# Minibinder variants against a Uma2 family endonuclease

The target was a Uma2 family endonuclease from Gammaproteobacteria.

Target sequence: MRPFFQTHQKPMYERSNMSDTDSIENNAIDGEDEMGSLNHSTVQTNLAGWLKFKCDKKLAVMTELSLDISQYDLSEYRLDVKDELKPDVCAYINPPKVPDKEVDLLRVSQMPDLVIEILSPRQAISYLIRKVKAYFELGVKSCWLVVPSMEAIDIYSQPSQHKTFGISDTHLIDEVMEIQLPIQNVFSIINYP

Starting binder: DIKYKMKVPFSLDGKRYPNAEAYFDEDGNLVAVIAYDEDGNIAFITEFEDDDYWLEEFDEDDQ

The predicted pose of the binder on its target:
């Protein structure tokens, strides 16, 4: 393989008046984004709350749980991670056993049944798609890829099979998890002056 | 009309608040978030409007 292909396309859109999060137009971060956003946090909270409190199926729901991937070779997915993946929301039908109250797990090796990843403003969607594929290799049964700017939820039942739901739908449906969710409340906008 | 609460991480203006509290009504709609700084003081409170608050409902608490 020869690294010959690059183009001299550096037009005038390199502006210094943008923040470092906006430093490269059309070049989103191809990796983990540790800087949160209001929309990302709001969507994450809406989904976790609904799954925990309103879902007919009893689920153990966690936000930002660290999953231990140290036993896996995920290099083919080119993820910006080392020993853990940290889904925005995850859910278990049969939750991990907690040893006892004096021992806390830093990373959980039992993979969730459902993982939800929410695109942050600076993050490349292609990175999340590779992450979804990695979750299926880990044994996750269903993955949601949520894109707040499009008000869309893409539900993967397999690495190459997914169905997209938007605000024109009344409910999203996850056939693998056997759950459904009213979709219009997922993308609630914070009303601040 | 708050029925549920949950501890969540929540971010605003590039700062992450790991122990924020989210409050939900009986339908599962997010109503408010309270975020705390490192000293445990309230850093901010958000509120979420619901255009459907015309409807009054009597539901049992799920406490």
């Amino acid at each position: 393989m020869r690294p010959f292909f690059q183009t001299h396309q550096k037009p005038m859109y390199e502006r210094s008046n943008m923040s470092d999060t906006d430093s490269i137009e059309n070049n989103a971060i191809d990796g983990e984004d540790e800087m949160g956003s209001l929309n990302h946090s709001t969507v994450q909270t809406n989904l976790a709350g609904w799954l925990k409190f309103k879902c007919d199926k009893k689920l153990a729901v966690m936000t930002e749980l660290s999953l231990d991937i140290s036993q896996y070779d995920l290099s083919e997915y080119r993820l910006d991670v080392k020993d853990e993946l940290k889904p925005d929301v995850c859910a278990y039908i049969n939750p991990p056993k907690v040893p006892d109250k004096e021992v806390d797990l830093l990373r959980v090796s039992q993979m969730p049944d459902l993982v939800i990843e929410i695109l942050s403003p600076r993050q490349a969607i292609s990175y999340l798609i590779r992450k979804v594929k990695a979750y299926f290799e880990l044994g996750v049964k269903s993955c949601w890829l949520v894109v707040p700017s499009m008000e869309a939820i893409d539900i993967y039942s397999q690495p190459s099979q997914h169905k997209t739901f938007g605000i024109s739908d009344t409910h999203l449906i996850d056939e693998v998890m056997e759950i459904q969710l009213p979709i219009q409340n997922v993308f609630s906008i914070i009303n601040y002056p | 009309d708050i029925k549920y609460k949950m501890k969540v991480p929540f971010s605003l203006d590039g700062k992450r608040y790991p122990n924020a509290e989210a409050y939900f009504d009986e339908d599962g709609n997010l109503v408010a978030v309270i975020a705390y700084d490192e000293d445990g003081n309230i850093a901010f409170i958000t509120e979420f409007e619901d255009d459907d608050y015309w409807l009054e409902e009597f539901d049992e608490d799920d406490q």

All structures and binding outcomes here were predicted computationally, not measured.

## 1. P9E and F24L

The combination of P9E and F24L was predicted to bind far worse than the template, meaning the best design so far, here the starting binder. Binder P9 had rested against target T63 and E64, and binder F24 against target T45, G49 and F53. The variant could not be placed reliably. A glutamate might have repelled target E64, and leucine offered less surface than phenylalanine, but the two effects could not be separated.

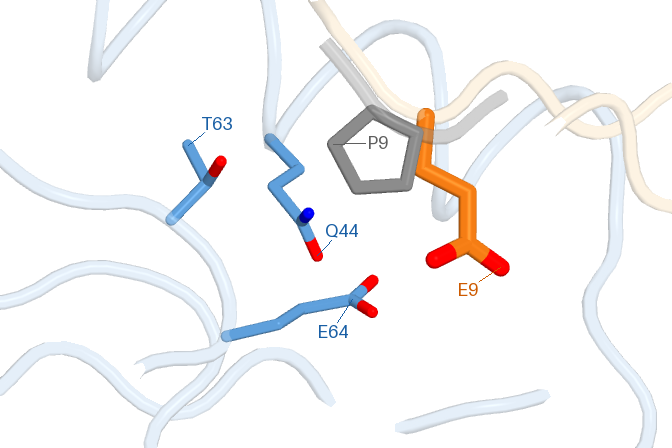
P9E laid onto the template's pose near target Q44, T63 and E64, with the old side chain gray, the new one orange and target residues blue. In every panel, a dashed line is a polar contact in that particular model; only those that persist from model to model count as bonds in the text.

## 2. R16K, E26K and F48N

Given R16K, E26K and F48N, the variant was expected to fall far short of the template in binding. Binder R16 had formed a salt bridge with target E64, the E26 backbone had hydrogen-bonded to target K54, and F48 had lain against target T42, I189 and I190. No dependable binding mode emerged. Asparagine plausibly suited that largely hydrophobic patch poorly, though the charge reversal near target K54 could also have contributed.

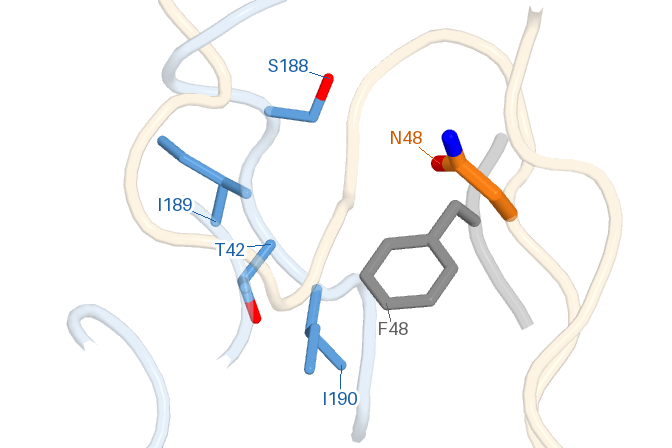
F48N laid onto the template's pose, with target T42, S188, I189 and I190.

## 3. R16K, N29S and L30M

With R16K, N29S and L30M, engagement with the target was predicted to be roughly preserved. The pose shifted, but binder K16 kept the salt bridge to target E64, and S29 kept the hydrogen bond to target N185. Binder M30 touched target T42 and T45, where leucine had touched T45 and N46. Each replacement retained its chemical role, which probably explained the tolerance. The template stayed unchanged.

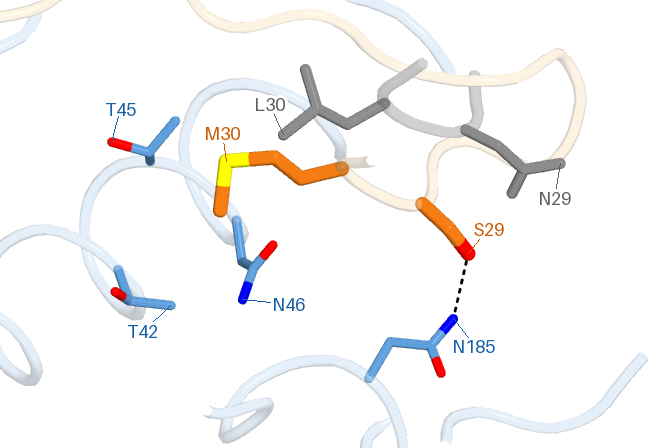
L30M and N29S, with target T42, T45, N46 and N185.

## 4. P9D, E26W and D27G

The affinity of the P9D, E26W and D27G variant was predicted to sink far below the template's. Its position on the target was uncertain. Aspartate again put a negative charge where binder P9 had met target E64. The other replacements remodelled the binder loop facing target K54, where E26 had made a backbone hydrogen bond and D27 a faint contact. Either region could have been responsible.

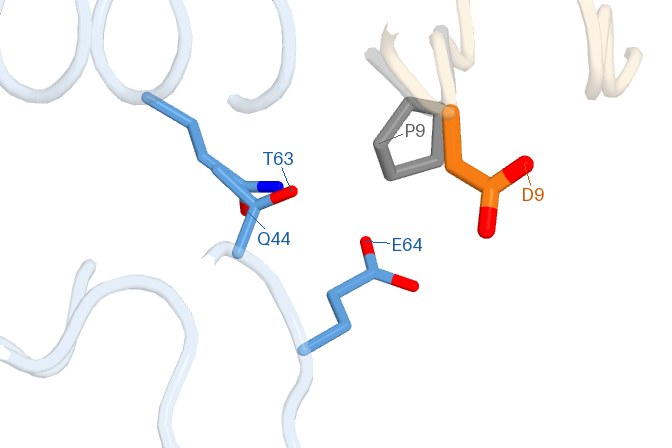
P9D laid onto the template's pose, with target Q44, T63 and E64.

## 5. V8Y, F24M and F48L

Once given V8Y, F24M and F48L, the binder was predicted to bind far worse. Binder V8, F24 and F48 had all leaned on the target helix carrying T42 and T45, and no credible complex remained. Tyrosine may have crowded target T45, while methionine and leucine may have been poor substitutes for flat aromatic rings.

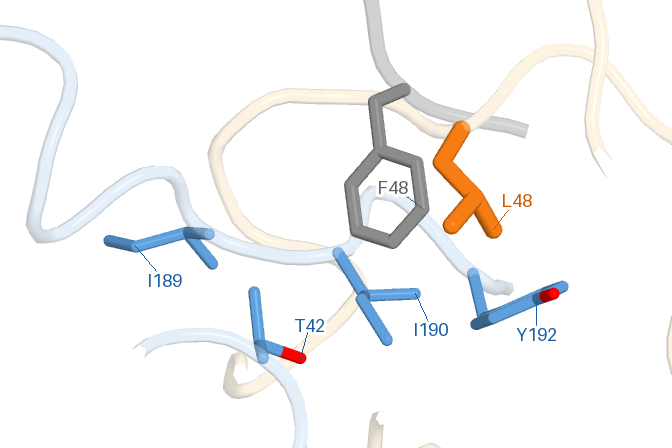
F48L laid onto the template's pose, with target T42, I189, I190 and Y192.

## 6. D51N, E56T and D62S

For D51N, E56T and D62S together, the computed consequence was improved binding. None of the three acidic binder residues had held a steady target contact. In the shifted pose, N51 grazed target N17, S188, I189 and N191, T56 settled against target P11 and E14, and S62 remained free.

Binder G14 and L30 gained backbone hydrogen bonds to target G36 and N46, respectively, and binder Y53 reached target L38, although some packing by binder M6, L12 and F48 was lost. Removing negative charge may have eased the approach to the target, particularly its E14. All three replacements entered the template.

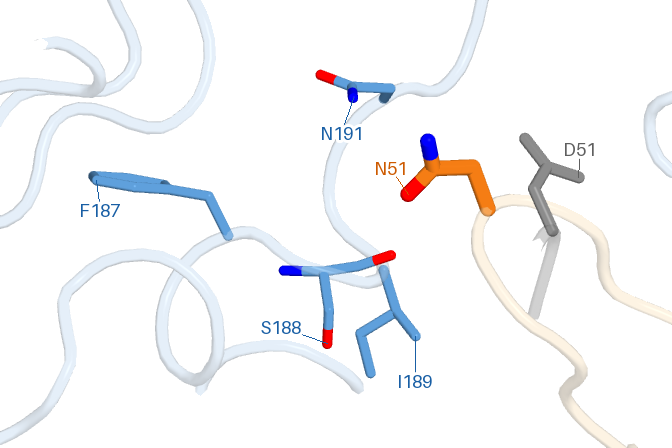
D51N with the old binder laid onto the new pose, beside target F187, S188, I189 and N191.

## 7. P9N and F48H

Given P9N and F48H, the variant was expected to bind far less well than the new template. Binder P9 had still rested on target T63 and E64, and F48 on target T42 and I189, but the variant found no trustworthy placement. Neither replacement was acidic, so lost proline rigidity or a more polar ring against target I189 seemed likelier causes than repulsion.

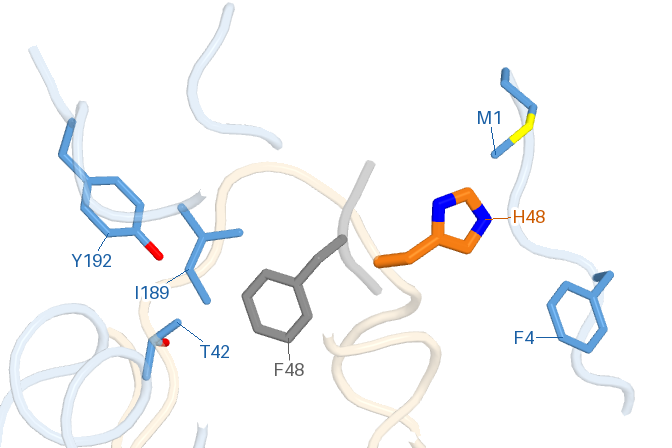
F48H laid onto the template's pose, with target M1, F4, T42, I189 and Y192.

## 8. L12M and N51L

With L12M and N51L, modelled engagement was severely impaired. Binder M12 only brushed target L38, much as leucine had, while L51 lost the light contacts that asparagine had made. The pose moved, breaking the backbone hydrogen bonds from binder G14 and L30 and separating F48 from target I189. Leucine may have suited the polar surroundings of target N17 and N191 poorly, though its effect was not isolated.

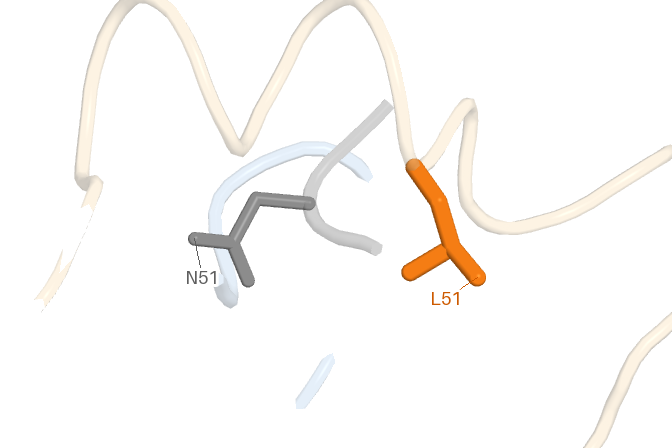
N51L with the old binder laid onto the new pose, and no target residue close enough to draw.

## 9. G28I and D52E

The predicted affinity of the G28I and D52E variant rose above the template's. Binder G28 had only skimmed target N46 and K54, whereas I28 nestled against target W50, F53 and K54 and made a backbone hydrogen bond to target N185. Binder E52 stayed peripheral, lightly touching target N17 and N191.

Elsewhere, binder S62 gained a backbone pairing with target K10, while E26 and L30 lost their backbone hydrogen bonds. Covering an aromatic patch with isoleucine was the likeliest benefit, but the replacements were only tried together. Both were carried forward.

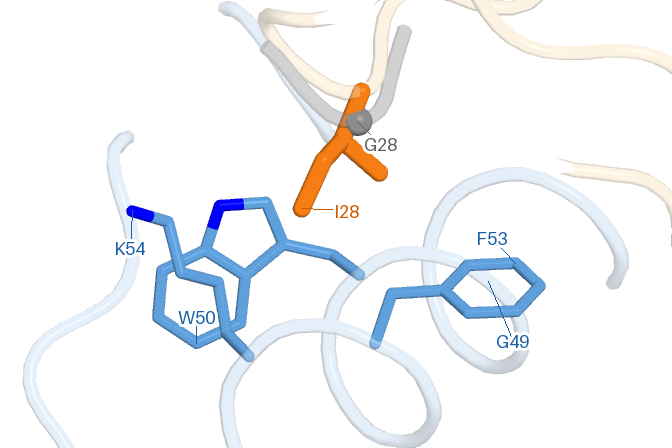
G28I, with target G49, W50, F53 and K54.

## 10. I34F and S62P

Once given I34F and S62P, the binder was predicted to bind worse. Binder I34 had touched target F5, and S62 had hydrogen-bonded to the backbone of target K10. Neither replacement held a steady contact, and binder Y23 also left target F5. Phenylalanine may have been too bulky there, and proline lacked both serine's hydroxyl and its backbone NH.

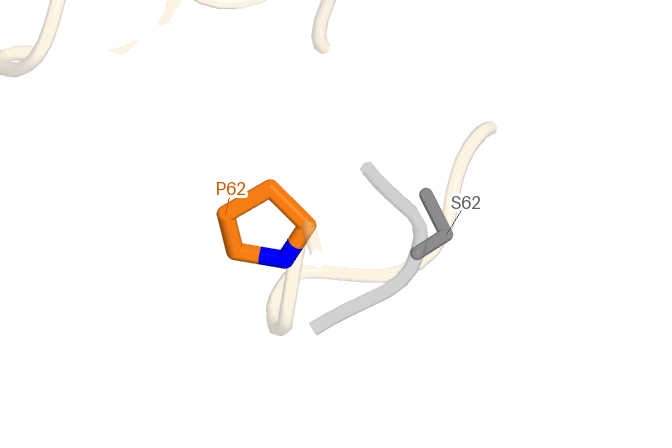
S62P with the old binder laid onto the new pose, and no target residue near enough to draw.

## 11. P9K and I28W

For P9K and I28W, the computed consequence was weaker binding. Binder K9 formed a salt bridge with target D104 and hydrogen bonds to target Q44 and T63, but binder R16 now lay near the like-charged target K86. Binder W28 kept contact with target F53 and K54 and hydrogen-bonded to the F53 backbone, yet lost target W50 and N185. Binder M6 and F24 also lost some packing. The added polar contacts apparently did not compensate for the poorer fit.

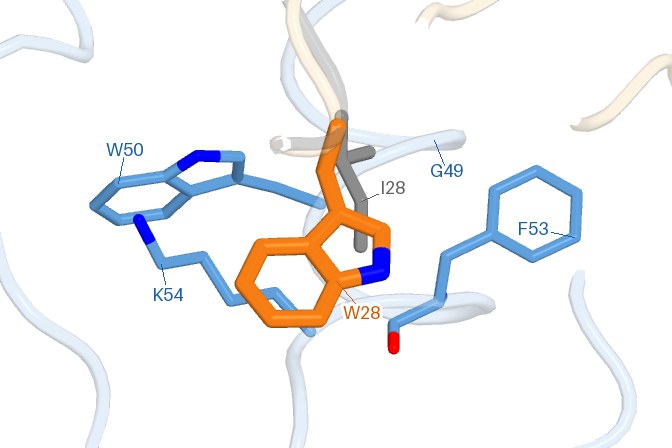
I28W, with target G49, W50, F53 and K54.

## 12. Y4V, Y53F and E57D

Given Y4V, Y53F and E57D, the variant was expected to fall far below the template in binding. Binder V4 still touched target F53. Binder Y53 had paired backbones with target N17 and touched target S16 and L38, while E57 had paired with target M12 and Y13 and formed a salt bridge with target R15. Both positions lost all steady contact as the pose shifted. Removing a hydroxyl or shortening the acid may have destabilized this pairing along the binder's last strand.

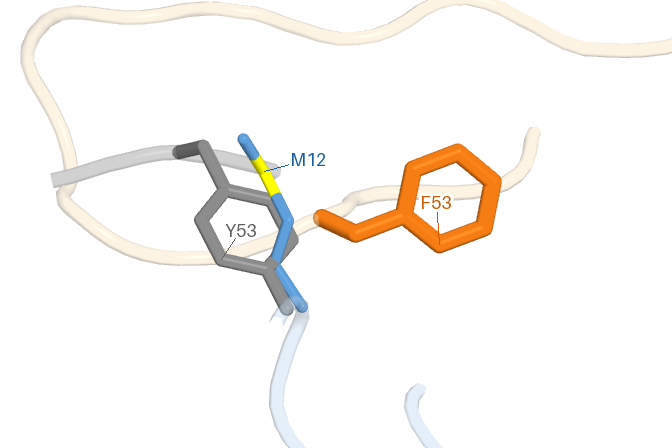
Y53F with the old binder laid onto the new pose, beside target M12.

## 13. L55V, E57D and Q63R

With L55V, E57D and Q63R, predicted engagement was greatly impaired, and the pose moved. Binder L55 had paired backbones with target R15, whereas V55 merely lay against target Y13. Binder D57 again held no steady contact, and R63 lost glutamine's faint contact with target Q9. The repeat suggested that aspartate, shorter and less suited to strands, was a poor substitute at binder position 57, although it was never tried alone.

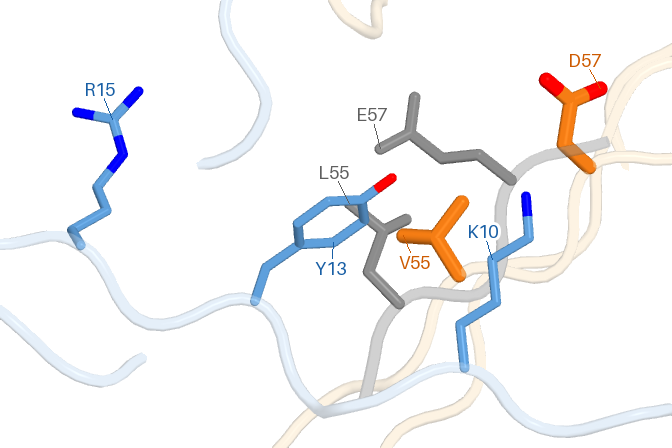
E57D and L55V, with target K10, Y13 and R15.

## 14. V31L and F58H

The modelled affinity of the V31L and F58H variant sank far below the template's. Binder V31 had rested on target F4, but L31 only grazed target R2. Binder F58 had lain across target T7, Q9, K10 and P11, all of which H58 lost in the shifted pose. The two original hydrophobic side chains probably helped hold the target's N-terminal loop, a job that a longer leucine and a more polar histidine may have done less well.

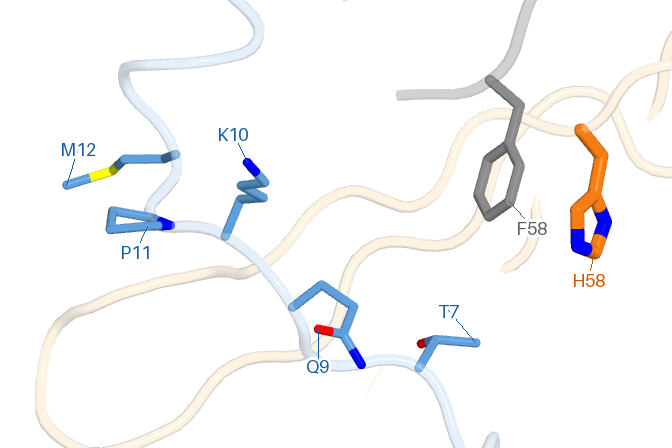
F58H, with target T7, Q9, K10, P11 and M12.

## 15. L55N and S62G

Once given L55N and S62G, the binder was predicted to bind worse. Binder N55 lost the backbone pairing and packing with target R15 and only brushed target H8, while G62 let go of target K10. Binder Y23 and A32 also left target F5. Since valine had likewise lost R15, leucine's particular shape may have mattered. Likewise, neither glycine nor proline had retained serine's hydrogen bonds at binder position 62.

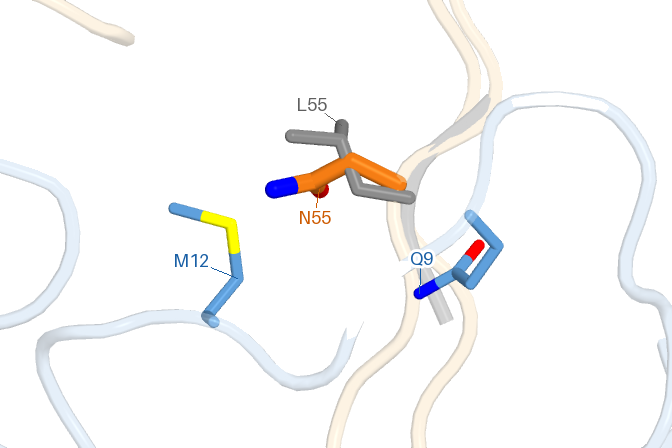
L55N with the old binder laid onto the new pose, beside target Q9 and M12.

## 16. P9A, S11T and D13L

For P9A, S11T and D13L, the computed consequence was far weaker binding. Binder P9 had met target T63 and E64, S11 had touched target G36 and made a backbone hydrogen bond to target S41, and D13 had formed a salt bridge with target R15. The complex could no longer be modelled convincingly. Leucine could not form that bridge, and alanine and threonine may have disturbed the local fit.

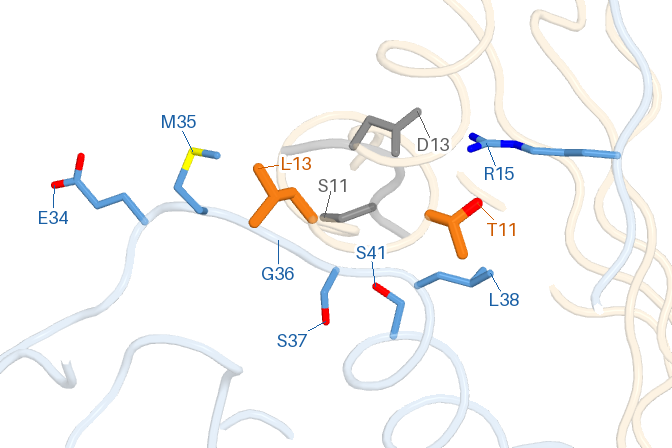
S11T and D13L laid onto the template's pose, with target R15, E34, M35, G36, S37, L38 and S41.

## The final design and what the predictions favored

The best design was variant 9, carrying G28I, D51N, D52E, E56T and D62S. It had a confidently modelled interface and was predicted to bind far better than the starting binder.

Final binder: DIKYKMKVPFSLDGKRYPNAEAYFDEDINLVAVIAYDEDGNIAFITEFEDNEYWLTEFDEDSQ

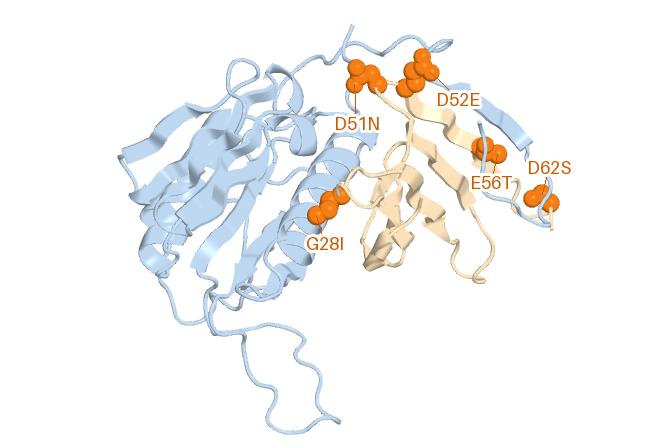
The final complex, with the target pale blue, the binder pale orange and side chains that differ from the start as orange spheres.

The predictions favored hydrophobic coverage of the target helix spanning L38 to K54, supplied by binder Y4, M6, V8, F10, F24, I28 and L30, with F48 against target I189. They also favored backbone pairing with target M12 to N17 through binder Y53, L55 and E57. Binder F58 and S62 held the stretch around target K10, while V31, I34 and their neighbors covered target F4 and F5.

Among polar side chains, the models favored binder D13 and E57 opposite target R15, arginine or lysine at binder position 16 opposite target E64, and neutral polar residues at binder positions 51, 56 and 62.

Every variant that replaced binder P9, F24, F48, L55, E57 or F58 was predicted to bind worse, as were those with tryptophan at 28 or phenylalanine at 34. Because replacements always came in groups, these warnings applied most firmly to the combinations tried. Overall, the predictions favored filling unused surface while avoiding changes to proline 9, the two phenylalanines at 24 and 48, and the residues that paired the last strand with the target.